# Designing a minibinder against a bacterial hotdog fold thioesterase

This site on a bacterial hotdog fold thioesterase poses a mixed chemical problem. Tryptophan, leucine and proline offer nonpolar surface, but they lie among charged side chains and exposed backbone groups. A binder must cover the former without leaving the latter short of partners.

Target sequence: MAVFPDNLNIDEVNANWLPKLDKSFGLKVVSIEADKLSAEMKVTEALLQPFGLMHGGVSCVLGESLGSVAGGMTLRDPNLTVVGQSLYALHLRPVHLGMTLLAEATPQHVGRRSQIWDILLQDKETRKPTAKITLTLAVIEKPDTKKR

Starting binder, a 94-residue miniprotein: KKKVFSPFFGGGGGEVSSEVIEELIEYLRNSDSNFDRSRLLWILRSEIKNFDDEDKEYLKKKLEKLIEELEKEDDEESEFIIKSARFTLEILSQ

Co-folded model of the target and the binder:
């Protein structure tokens, strides 16, 4: 199911679409296909929980961000945006320091009012899944950010 | 309230005009979000086929001026918007 438009540039997405939080983790979009957005991240010490595994919340952050970027990429109307509505995470394997994670966002449903994205995280070397995330997005009109 | 789809093309992908192009350029210049700028340039690239030659030339001139203005900003995020705008110029030149 082809959901992404033509003429997107990966450097543009990395510079302007990824949240600063994810950039600080070293997340980088590496491929945009017709129905799949792929990103990679090397696991650093800053991402570890006290017992030396990557914090499971990091997987949730990556899923939320990559799914939201993917959802926004489907919108042709500049007055619309997506916001996270729910996130379900299934943690499958531990993630260790020095691994490179491959994150792949694929559409489950891209509707007028709502979207559902599947984000698969894998060990890039072995391709074994580390987490599966389902993100539900609401499609809304952009809030007026000048109202405070 | 502005039209939701293609607010720069007269309500829902309508006619392109110099006024629509001016509004688009002013939006790009004044936006406080590089995400919005980038997305709008991408949408513009998808709409270029609906421009006649006169409007393409007008848009080209306005984008060149916008790039000059952005180049005077000395920050990393402006560099990627400049790159996006240059890519849009390349498509206009085809």
């Amino acid at each position: 199911m082809a959901v992404f438009p033509d003429n997107l540039n990966i450097d543009e997405v990395n510079a302007n679409w990824l949240p600063k939080l994810d950039k600080s983790f070293g997340l980088k979009v590496v491929s945009i296909e017709a129905d799949k957005l792929s990103a990679e991240m090397k696991v650093t010490e800053a991402l570890l929980q006290p017992f030396g595994l990557m914090h499971g919340g990091v997987s949730c952050v990556l899923g939320e961000s990559l799914g939201s970027v993917a959802g926004g990429m489907t919108l042709r109307d500049p007055n619309l945006t997506v916001v996270g509505q729910s996130l379900y995470a299934l943690h499958l394997r531990p993630v260790h320091l020095g691994m490179t994670l491959l994150a792949e966002a694929t559409p489950q449903h891209v509707g007028r009012r709502s979207q559902i994205w599947d984000i698969l995280l894998q060990d890039k070397e072995t391709r074994k899944p580390t987490a599966k995330i389902t993100l539900t997005l609401a499609v809304i009109e952009k809030p007026d950010t000048k109202k405070r | 309230k502005k039209k939701v789809f293609s607010p720069f093309f007269g309500g829902g992908g309508g006619e392109v005009s110099s006024e629509v192009i001016e509004e688009l350029i002013e939006y790009l210049r004044n936006s406080d979000s590089n995400f919005d700028r980038s997305r709008l340039l991408w949408i513009l690239r998808s709409e270029i086929k609906n421009f006649d030659d006169e409007d393409k030339e007008y848009l080209k001139k306005k984008l060149e001026k916008l790039i000059e203005e952005l180049e005077k900003e000395d920050d990393e995020e402006s560099e990627f918007i400049i790159k996006s705008a240059r890519f849009t110029l390349e498509i206009l030149s085809q």

All structures and effects here come from computation, not from experiment.

The binder's third helix supplies most of the starting interface. Its F35, S38 and R39 surround target W17, while its S38, R45 and S84 (the last from helix 5) engage target E12. Each design makes substitutions in the running best, initially the starting binder.

## F35T and R39I

Against the running best, F35T with R39I likely loses on binding. Both original helix 3 residues lie against target W17, and the arginine also hydrogen-bonds to the backbone of target D77 and L80. The variant cannot be placed reliably. Losing an aromatic ring or those hydrogen bonds could each be responsible.

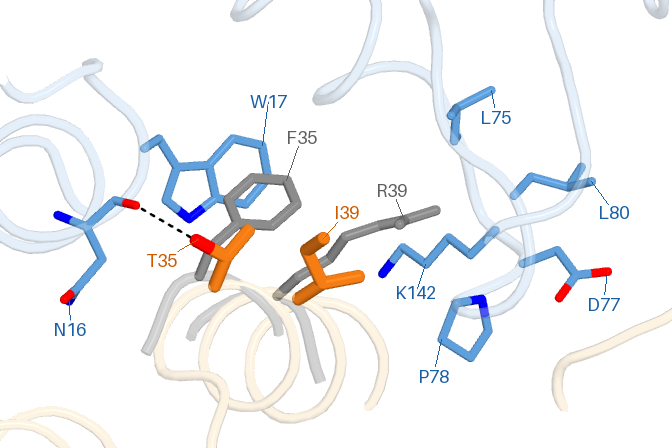
Binder substitutions R39I and F35T near target W17, D77 and L80, with old side chains gray, new ones orange and target residues blue. In every panel, a dashed line is a polar contact in that particular model; some don't hold up in repeat predictions, and the text doesn't count them.

## P7A and R39E

Summary for P7A with R39E: a predicted setback. Binder P7, in helix 1, only grazes target P78 and N79. Glutamate reverses the charge at position 39 and cannot donate to backbone carbonyls. No dependable binding geometry emerges, though the two effects cannot be separated.

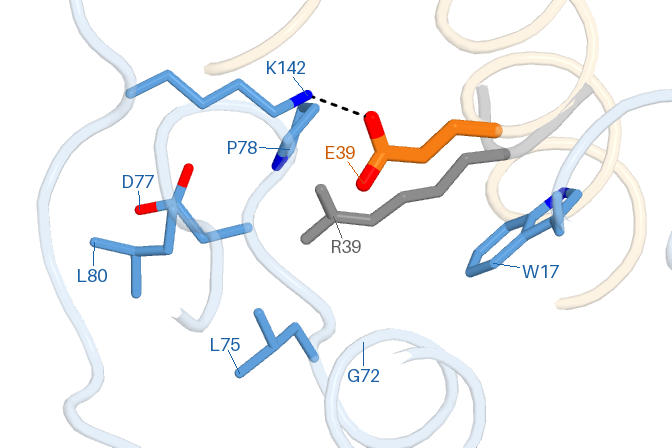
R39E near target W17, D77, L80 and K142.

## R39Y and S46A

Benchmarked against the running best, the R39Y and S46A variant ranks lower for predicted binding. A rigid ring replaces the flexible arginine, and alanine removes the hydroxyl that bonds helix 3 to target R76. Either change might explain why its placement is uncertain.

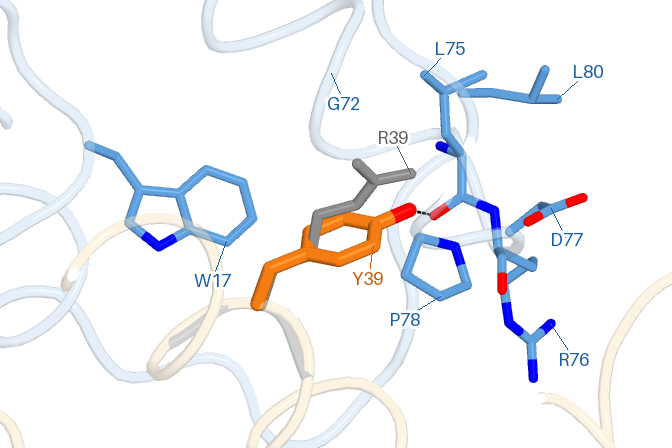
R39Y near target W17, R76, D77 and L80.

## V4L and I43V

Once V4L and I43V are introduced, the binder is expected to be neither tighter nor weaker. Loop residue 4, previously without a lasting contact, now meets target P78 and makes a backbone hydrogen bond to target N79. In helix 3, the shortened residue 43 keeps target R76 but loses P78, while binder F9 gains target R76 and D77. Gains and losses may cancel, and the starting binder stays.

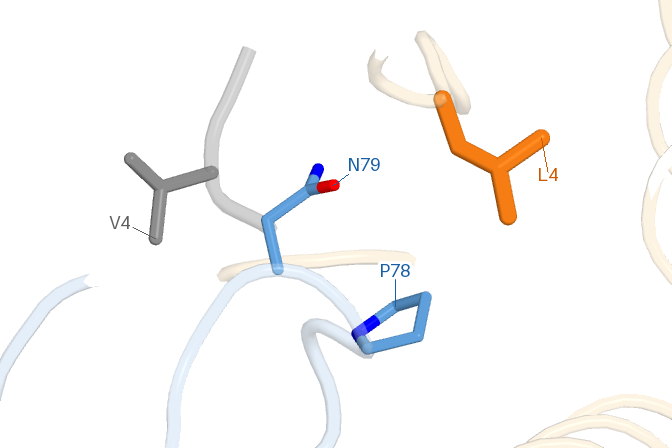
V4L beside target P78 and N79, with the old binder laid onto the new pose.

## L24V and R39Q

What L24V with R39Q produces is tighter predicted binding. Position 24, in helix 2, has no persistent target contact either way. Glutamine 39 still rests against target W17 but trades arginine's backbone bonds for a hydrogen bond to target K142. A neutral amide plausibly suits that lysine better than a positive charge does, although L24V may contribute. The pair becomes the running best.

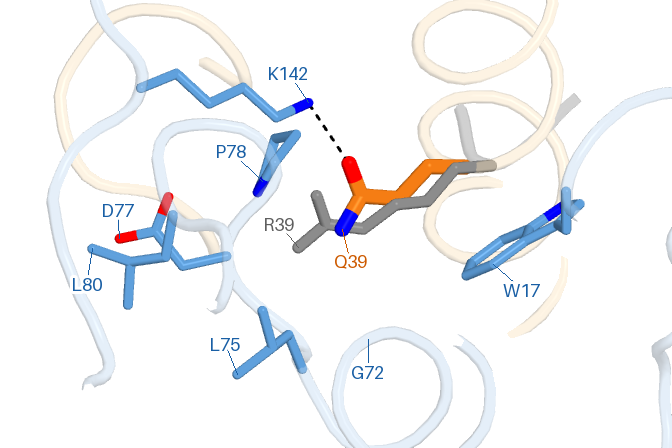
R39Q near target W17, L80 and K142.

## F35Y

Against the running best, F35Y likely wins on binding. Both rings lie against target W17, and no new hydrogen bond appears, so the contacts do not explain the gain. Y35 is carried forward.

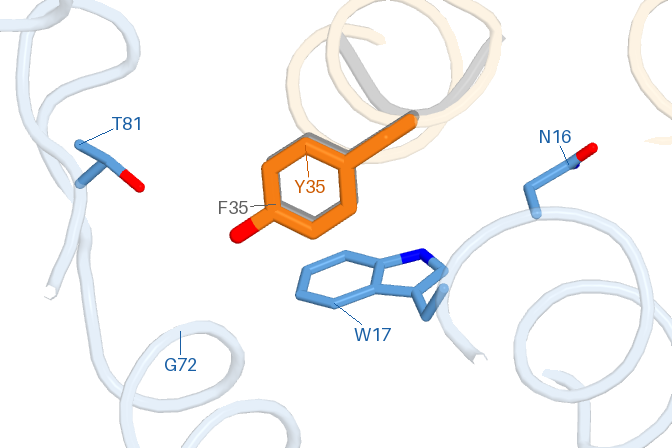
F35Y near target N16 and W17.

## Q39I

Summary for Q39I: a large predicted setback. Glutamine touches target W17 and bonds to target K142, whereas the isoleucine variant has no trustworthy placement. This isolated change suggests that nonpolar surface alone is insufficient here. Q39 stays.

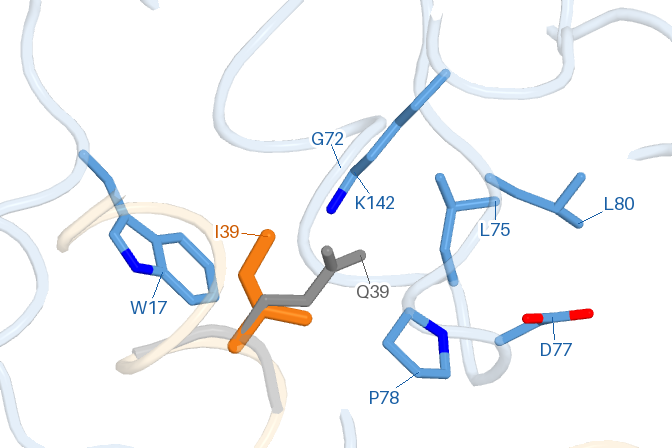
Q39I near target W17 and K142.

## Q39E

Benchmarked against the running best, the Q39E variant ranks far lower for predicted binding. Glutamate has nearly glutamine's shape and could in principle pair with target K142, yet no reliable complex results. It probably suffers from lacking a hydrogen-bond donor and from bringing negative charge near target D77 and the loop's carbonyls.

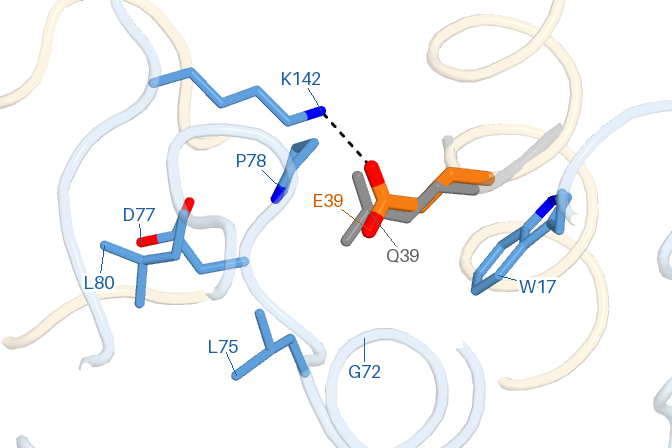
Q39E near target W17, D77 and K142.

## Q39K and I81M

Once Q39K and I81M are introduced, the binder is expected to be weaker. Lysine keeps target W17, touches L75 and bonds to the backbone of G72 and L75, but gives up target K142. Position 81, in helix 5, loses a glancing contact with target N16. Binder S38 also loses its bond to target E12, and binder W42 its contact with target L75. Those losses may outweigh the new bonds. Neither substitution is kept.

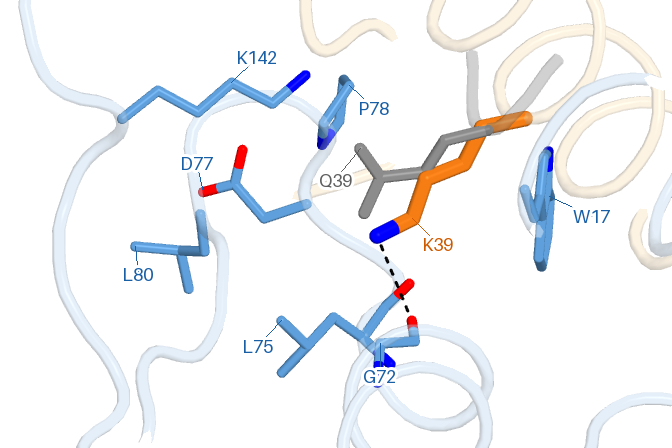
Q39K near target W17, G72, L75 and K142.

## S38F and R45Y

What S38F with R45Y produces is much weaker predicted binding. In helix 3, the small serine hydrogen-bonds to target E12 and W17, while the arginine forms a salt bridge with E12 and bonds to the backbone of target N7. With two aromatic rings instead, the binder cannot be positioned with confidence. Crowding and the loss of partners for E12 are both plausible causes.

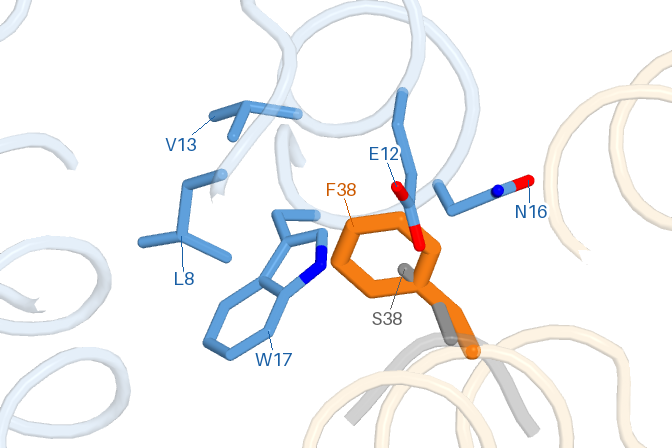
S38F near target E12, N16 and W17, with the variant laid onto the earlier design's pose.

## F80N

Against the running best, F80N likely wins on binding. This helix 5 position touches target A15 with either side chain, while binder N34 now contacts and hydrogen-bonds to target N16. The smaller, polar residue may let the binder settle closer against this target helix. N80 joins the running best.

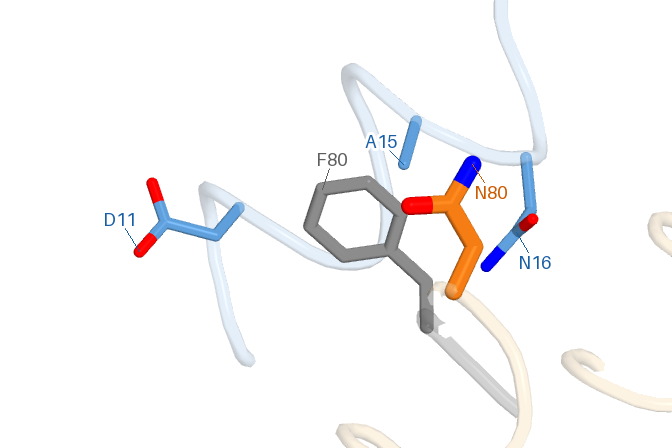
F80N near target D11, A15 and N16.

## I43E

Summary for I43E: a large predicted setback. Isoleucine covers target R76 and P78, but glutamate retains only P78 and forms no salt bridge with the arginine. Binder F5 loses target N79 and binder L40 loses target P78, outweighing, it seems, new contacts with target N7, A15 and N16. Since valine was tolerated alongside V4L, this position appears to need nonpolar character more than an exact size. I43 stays.

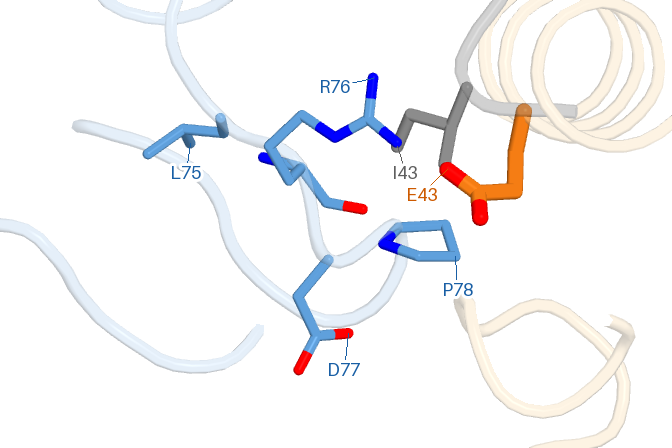
I43E near target R76, D77 and P78.

## K2L and W42M

Benchmarked against the running best, the K2L and W42M variant ranks higher for predicted binding. Loop residue 2, formerly without a stable contact, now lies against target P78 and takes over from binder F5 in making a backbone bond to target N79. In helix 3, methionine touches the same target residues as tryptophan did: P5, L8, W17 and M73. Binder F9, D32 and S38 gain contacts with target D77, K147 and W17, respectively. Better coverage of the proline and a more flexible fit at position 42 could both help. The two are carried forward together.

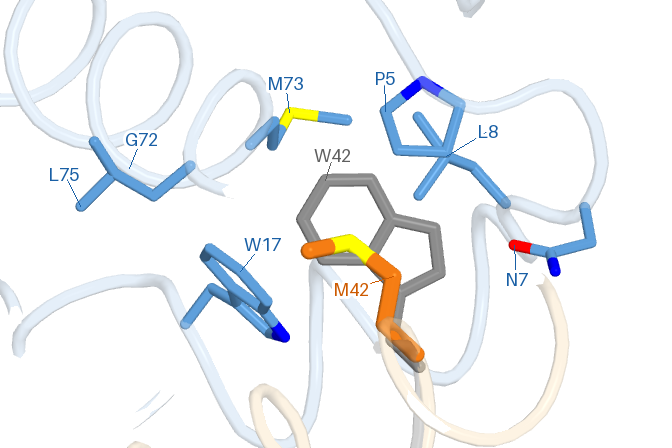
W42M among target P5, L8, W17 and M73.

## D55N

Once D55N is introduced, predicted binding is essentially unchanged. Neither side chain at this helix 4 position engages the target, which probably explains why removing the charge matters little. D55 stays.

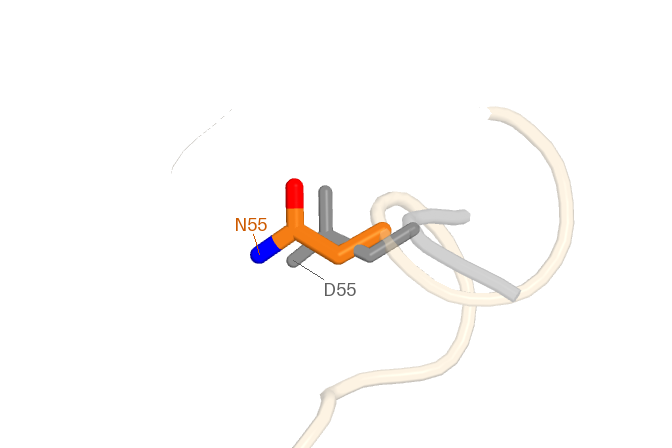
D55N, with no target residue close enough to draw.

## S6E

What S6E produces is about the same predicted binding. The helix 1 serine only brushes target N79, while glutamate brings a like charge near target D77. Binder D32 loses its salt bridge to target K147, and binder R45 gains a backbone bond to target N7. These shifts may offset one another, and S6 stays.

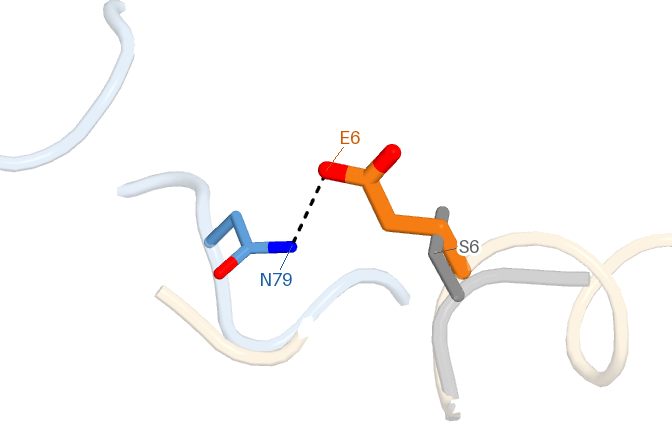
S6E beside target N79.

## F87Y

Against the running best, F87Y likely ties on binding. The helix 5 ring still rests on target N7 and N9, and tyrosine adds a hydrogen bond to the N7 backbone. However, binder F9 loses target D77, and binder D32 loses its salt bridge to target K147. An extra hydrogen bond need not bring a net gain, and F87 stays.

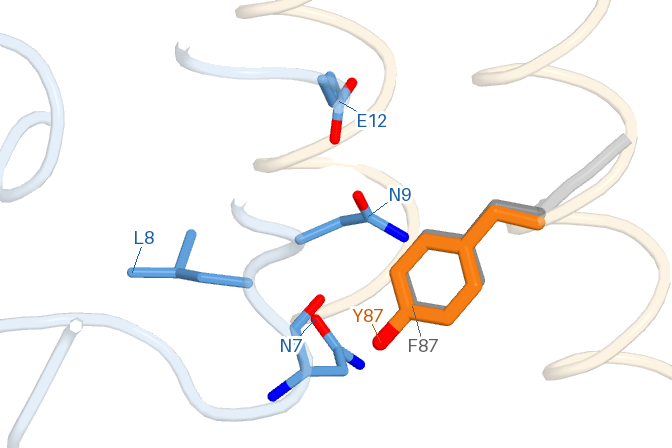
F87Y near target N7 and N9.

## G12N

Summary for G12N: a neutral change in predicted binding. This binder loop position has no lasting target contact before or after. Binder K1 gains a salt bridge to target E141 while binder F9 loses target P78, perhaps an even exchange. Glycine stays.

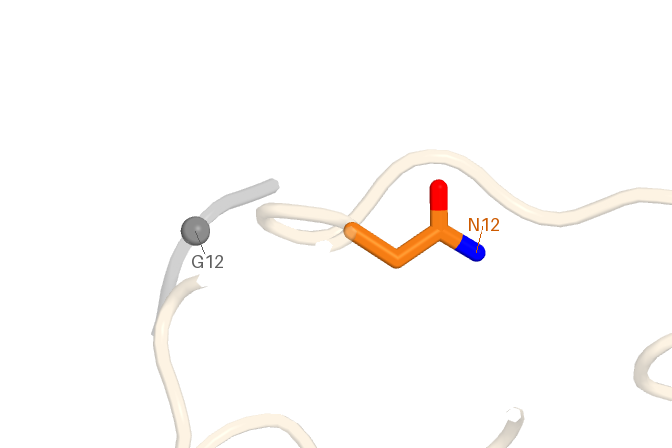
G12N, with the old binder laid onto the new pose and no target residue close enough to draw.

## The resulting binder

The best design overall carries K2L, L24V, F35Y, R39Q, W42M and F80N. Its interface is modelled with confidence, and its predicted binding is far better than that of the start.

Final sequence: KLKVFSPFFGGGGGEVSSEVIEEVIEYLRNSDSNYDRSQLLMILRSEIKNFDDEDKEYLKKKLEKLIEELEKEDDEESENIIKSARFTLEILSQ

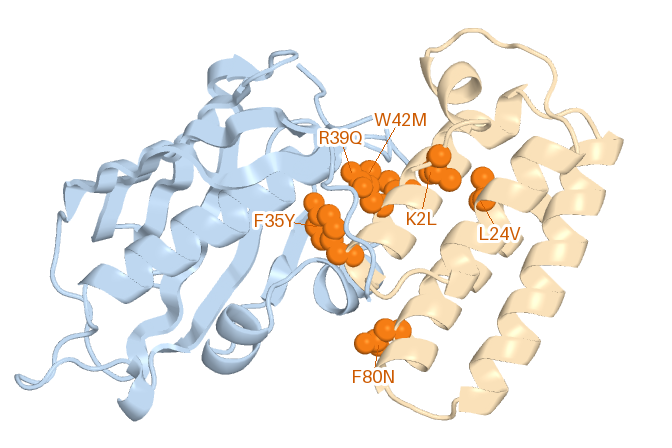
The final complex, with the target pale blue, the binder pale orange and side chains that differ from the start as orange spheres.

## What this target wants

The predictions favor a third helix that combines nonpolar coverage with well-placed polar groups. Around target W17, they favor tyrosine at binder position 35 and glutamine at 39, whose neutral amide reaches both target K142 and the L80 backbone in the final model. Methionine at 42 suits the patch formed by target P5, L8, W17 and M73, though it is tested only alongside K2L.

Target P78 is best covered by nonpolar side chains, here binder L2, F5, F9, L40 and I43. Target E12 draws polar partners from binder S38, R45 and S84, and asparagine is preferred to phenylalanine at binder position 80, beside target A15.

The predictions disfavor isoleucine or glutamate at binder position 39, glutamate at 43, and aromatic rings at 38 and 45 together. Lysine and tyrosine at 39 also fare poorly, though only paired substitutions test them. The changes tried at binder positions 6, 12, 55 and 87 offer little predicted benefit.